The starting design is an 82-residue minibinder that rests its third and fourth helices against the target, an HPr domain-containing protein.

Target sequence: MAKQIASIKVPLTSSGGLTLKRAIRLYERIKKCRCKAYFSDNGSTFPIKSLPQTITFLSTVKKKEILLVLEGEDAISLHQKIMESIQLAQQNARENPGLYRHG

Starting binder sequence: SETERIVRRILRIARRALRRFERGELSGREAIAEVRRDVARIRGPRAARFREFEDWLLERLPEGLPDREALETLLAAPRFLQ

From binder helix 3, F53 and W56 cover target L20, K21 and I24, and R60 in the following loop pairs with target E28. On helix 4, E69 and E72 meet target P52, A76 meets target I55, and F80 sits among target T19, L20, A23, I55, L58 and S59. All structures and effects described here come from computational prediction, not measurement.

Round 1 swaps binder residues L65->I/E69->Q, and predicted binding is far weaker. L65 grazed target L51 and E69 lay against target P52, but the variant cannot be placed reliably, so contacts do not explain the loss.

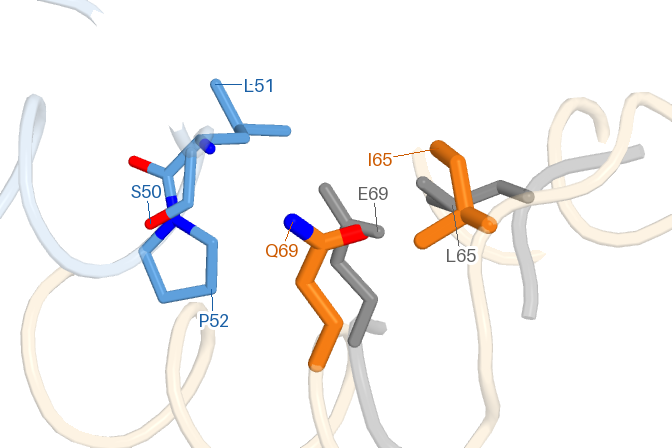
L65->I/E69->Q near target S50, L51 and P52, with old side chains gray, new ones orange and target residues blue. Each close-up shows one of several predicted models, with close polar atoms joined by dashes; the text counts only contacts that most of the models share.

In round 2, R60->Q/F80->I is expected to enhance affinity and becomes the best design so far. Q60 gives up the salt bridge to target E28 but forms a backbone hydrogen bond with target R25, and removing a positive charge beside that arginine may relieve repulsion. The smaller I80 reaches only target I55 and S59. The binder shifts, bringing W56 onto target L20 and P62 onto target I24 and E28, while F53 and W56 leave target I24.

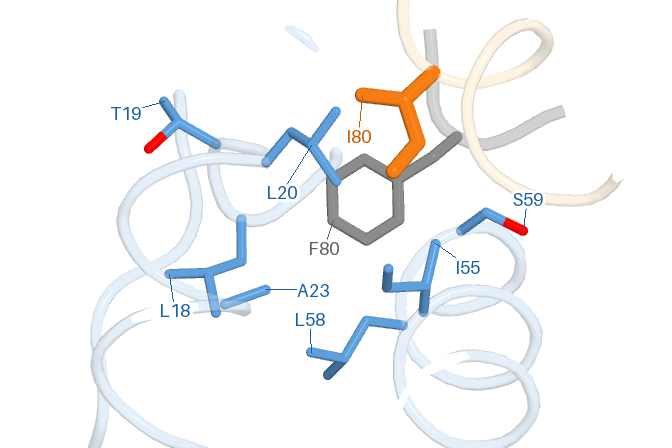
F80->I among target L20, A23, I55, L58 and S59.

Round 3 tries F53->W/E69->T, with a strongly negative predicted effect. F53 touched target L20, while E69 lay against target S50 and P52 and hydrogen-bonded to the backbone of target L51. Threonine may be too short for that bond, though no dependable pose is available to check.

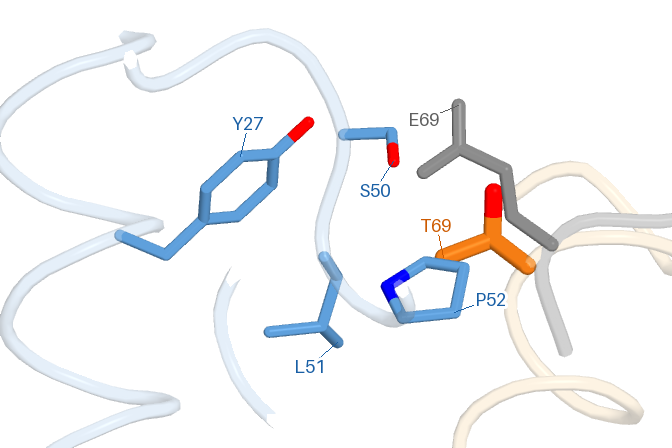
E69->T, overlaid on the earlier pose, near target S50, L51 and P52.

The single swap of round 4, W56->M, is predicted to diminish binding. Tryptophan spanned target L20 and K21, whereas methionine keeps only K21, and binder L65 loses target L51. The broad indole ring probably covers this patch better than a slender, flexible chain.

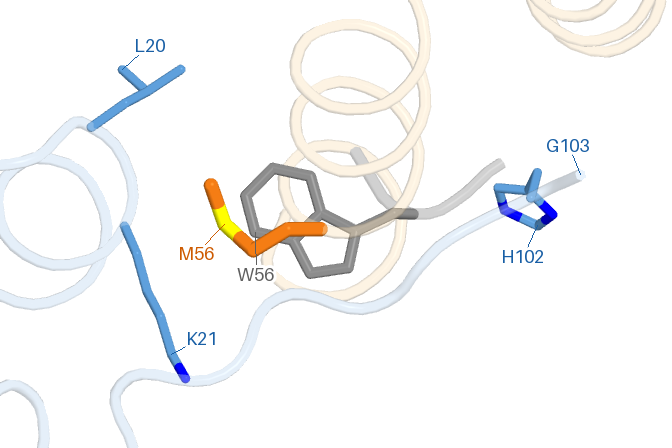
W56->M beside target L20 and K21.

With E69->P/T73->I in round 5, predicted binding is much weaker. E69 had held the edge of target S50 to P52, and T73 only brushed target L51, P52 and I55. Proline cannot supply glutamate's hydrogen bond and may distort helix 4, but the variant's placement is uncertain.

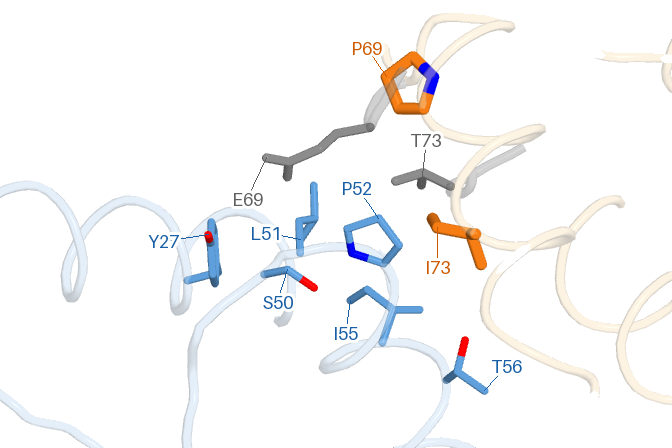
E69->P/T73->I near target S50, L51, P52 and I55.

Round 6 introduces L57->S/L61->K/E69->K, which is expected to reduce affinity sharply. No clear binding mode emerges. The two leucines made little target contact, so polar replacements might instead disturb the binder's own packing, while K69 reverses a charge beside the backbone of target L51.

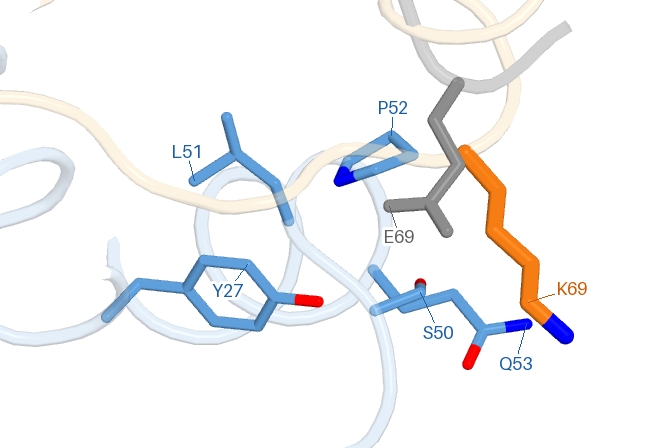
E69->K, superimposed on the earlier pose, near target S50, L51 and P52.

For L57->A/Q60->I/E72->Y in round 7, the predicted effect is strongly negative. Previously L57 skimmed target L20 and I24, Q60 bonded to target R25, and E72 leaned on target P52. Without a trustworthy new pose, the cause remains unresolved.

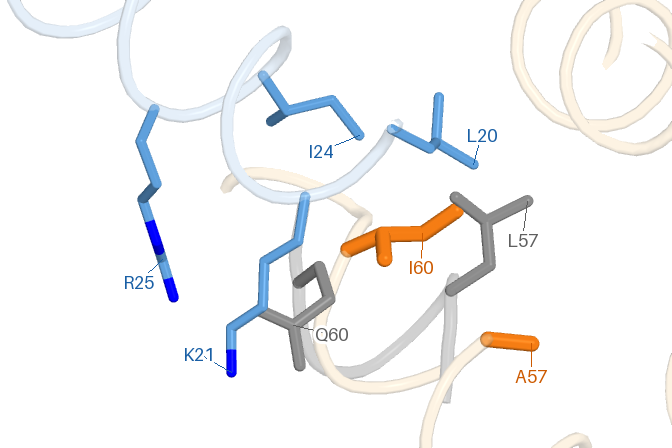
L57->A/Q60->I beside target L20, K21, I24 and R25.

Round 8, Q60->W/E72->M/T73->W, is predicted to diminish binding greatly. Tryptophans replace smaller polar residues near target R25 and P52. Crowding is plausible, but the modelled complex is too uncertain to show it.

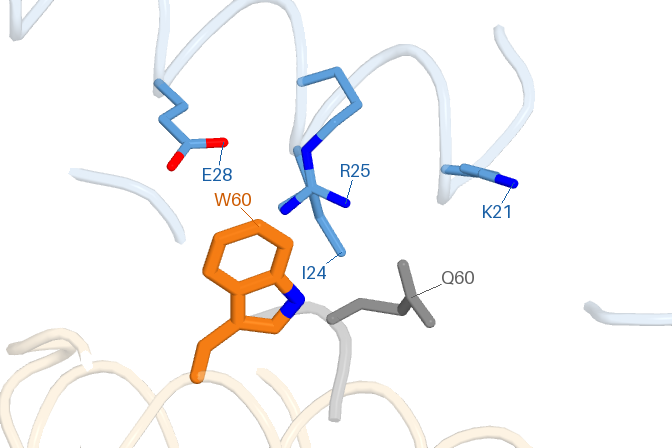
Q60->W, laid onto the earlier pose, near target I24, R25 and E28.

In round 9, F53->W/L65->A/I80->L leaves predicted binding far weaker. These positions touched target L20, target L51, and target I55 and S59, respectively. Reshaping them together may spoil the fit, although the variant has no settled placement to inspect.

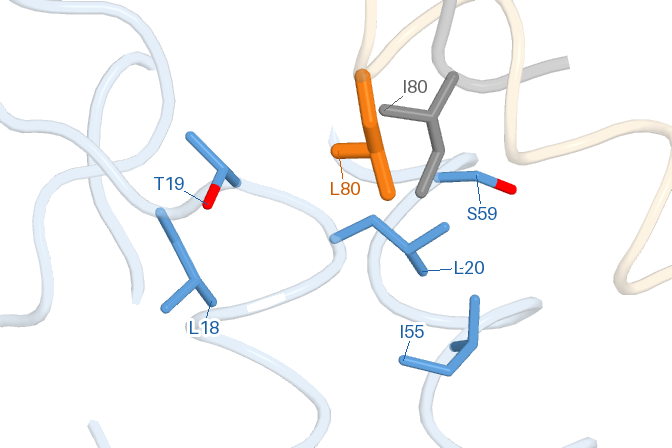
I80->L near target L20, I55 and S59.

Round 10 makes the reversion I80->F, which is predicted to boost binding and is carried forward. The ring keeps target I55 and S59 and adds target L20, suggesting that it fills this largely hydrophobic site more fully. Binder F53 and W56 also pick up target Y100. The best design so far now differs from the start only by R60->Q, so that swap appears favorable on its own.

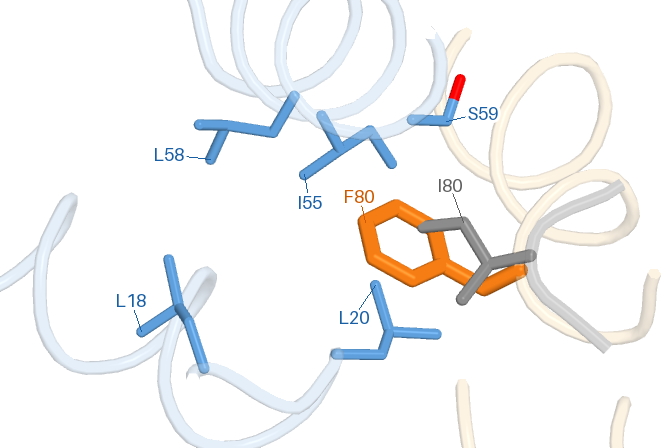
I80->F among target L20, I55, L58 and S59.

R49->S/L65->S/F80->L, in round 11, is expected to reduce affinity severely. R49 had no consistent partner, but L65 rested on target L51 and F80 on target L20, I55 and S59. Lost hydrophobic coverage is a reasonable guess, with no reliable structure to confirm it.

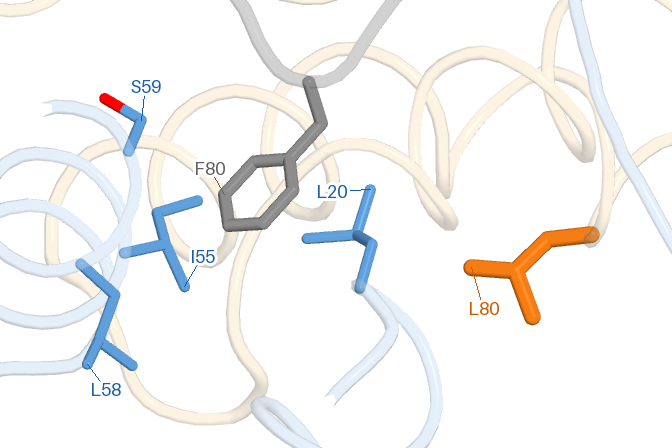
F80->L, overlaid on the earlier pose, among target L20, I55, L58 and S59.

Round 12 combines G44->F/Q60->G/T73->I, and the predicted effect is positive, making this the best design so far. I73 settles against target L51 and P52, nonpolar residues that threonine only grazed. Neither F44 nor G60 touches the target consistently. As the binder repositions, R49 forms a backbone-to-backbone hydrogen bond with target G98 and contacts target L99, and E52 meets target K21. F53 loses its packing against target L20, and both F53 and W56 leave target Y100. T73->I also appeared in round 5, which points to proline as the likelier problem there.

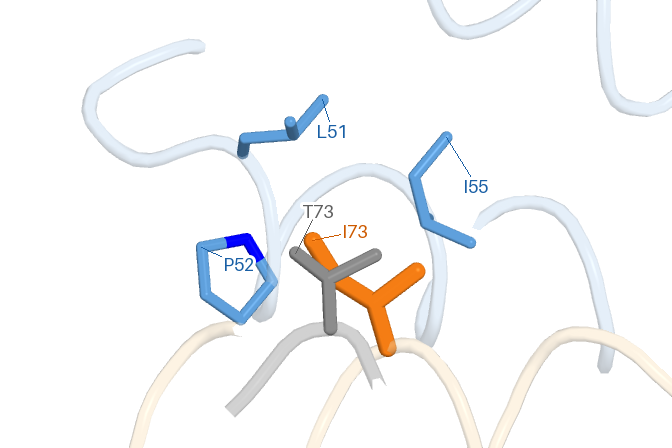
T73->I beside target L51, P52 and I55.

Predicted binding is weaker after A48->H in round 13. Histidine touches target L99 as alanine did, but binder R49 and E52 lose that leucine, and E52 also loses target K21. The larger side chain may hold its neighbors away from the surface.

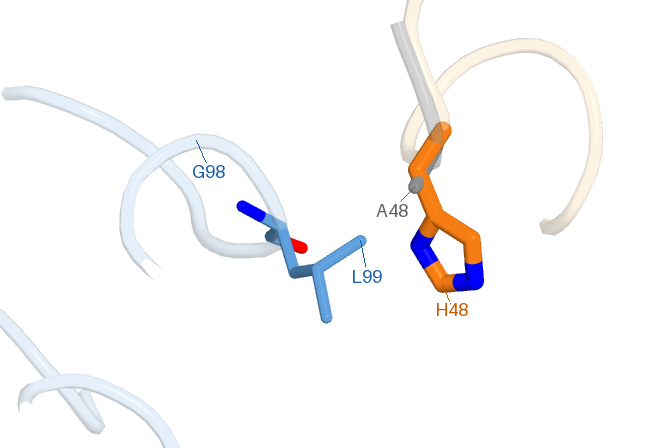
A48->H beside target G98 and L99.

Round 14 tests A48->Y/E69->D/E72->K and is expected to reduce affinity. Y48 extends from target L99 to Y100, D69 retains target P52, and K72 now scarcely reaches that proline. Binder E52 gains a hydrogen bond to target T19, and F53 regains target L20. However, R49 loses its bond to target G98, and both R49 and E52 leave target L99, again suggesting that bulk at position 48 displaces its neighbors.

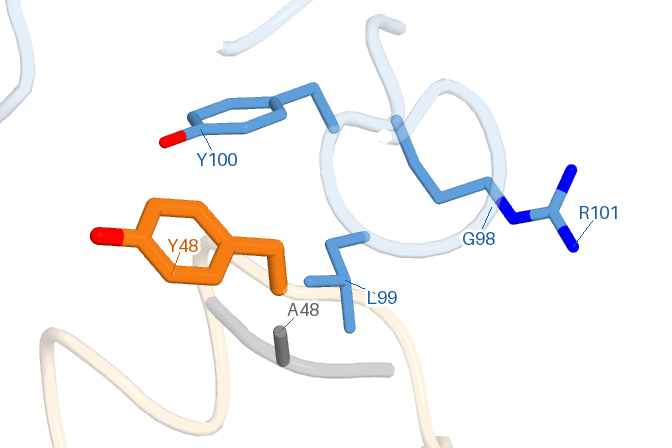
A48->Y near target G98, L99, Y100 and R101.

In round 15, F53->Y/W56->Y/E72->V has a large negative predicted effect. Y56 keeps target K21 and I24 but loses target L20, and Y53 lacks even the faint contact that F53 made with this leucine. V72 still meets target P52, and E52 gains a hydrogen bond to target T19. Uncovering target L20 may contribute, as in round 4, though the swaps cannot be separated.

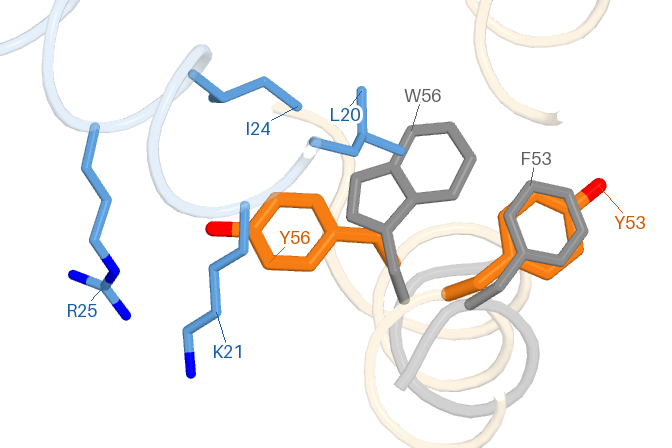
F53->Y/W56->Y near target L20, K21, I24 and R25.

Round 16 applies the reversion I73->T, which is predicted to diminish binding. Threonine holds target L51 but not P52. Binder R49 loses target G98 and L99, and R79 loses target S59, while new contacts form with target T19, L20 and I24. This isolates a benefit of isoleucine, whose larger nonpolar surface probably suits the site and steadies the pose.

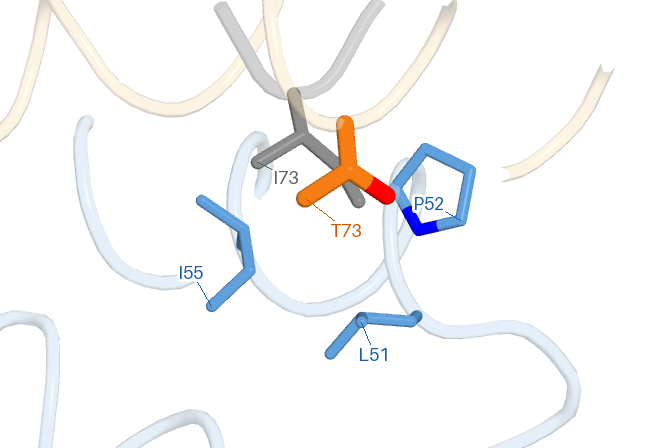
I73->T beside target L51, P52 and I55.

The best design overall is that of round 12, carrying G44->F/R60->G/T73->I relative to the start. Its predicted binding is far stronger than the starting design's, and its interface is modelled with confidence.

Final binder sequence: SETERIVRRILRIARRALRRFERGELSGREAIAEVRRDVARIRFPRAARFREFEDWLLEGLPEGLPDREALEILLAAPRFLQ

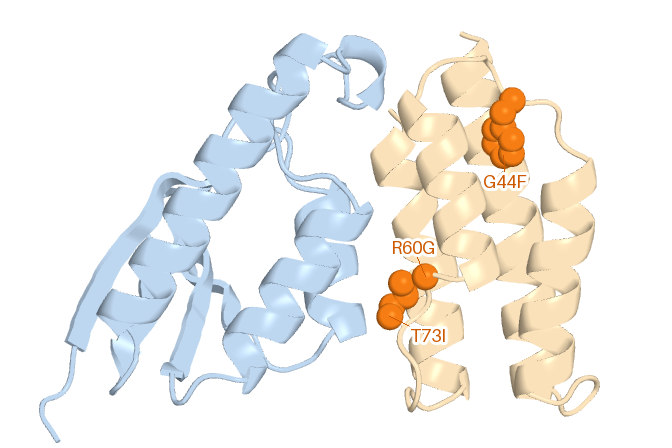
The whole final complex, with the target pale blue, the binder pale orange and side chains that differ from the start as orange spheres.

Against this target, the predictions favor broad hydrophobic coverage: tryptophan at binder position 56 across target L20, K21 and I24, isoleucine at 73 against target L51 and P52, and phenylalanine at 80 between target L20, I55 and S59. Each is supported by a single-swap comparison. They also favor a small residue at 48, where alanine appears to let binder R49 and E52 approach the target loop carrying G98 and L99. At 60, neutral glutamine is preferred to arginine near target R25; glycine there and phenylalanine at 44 belong to the best design, but their separate contributions are unknown.

The predictions disfavor bulk at 48 and smaller side chains at 56, 73 and 80. Every variant altering binder F53, L57, L61, L65, E69 or E72 also has weaker predicted binding. Those swaps always come in combination, so retaining these residues is a prudent choice rather than a demonstrated requirement.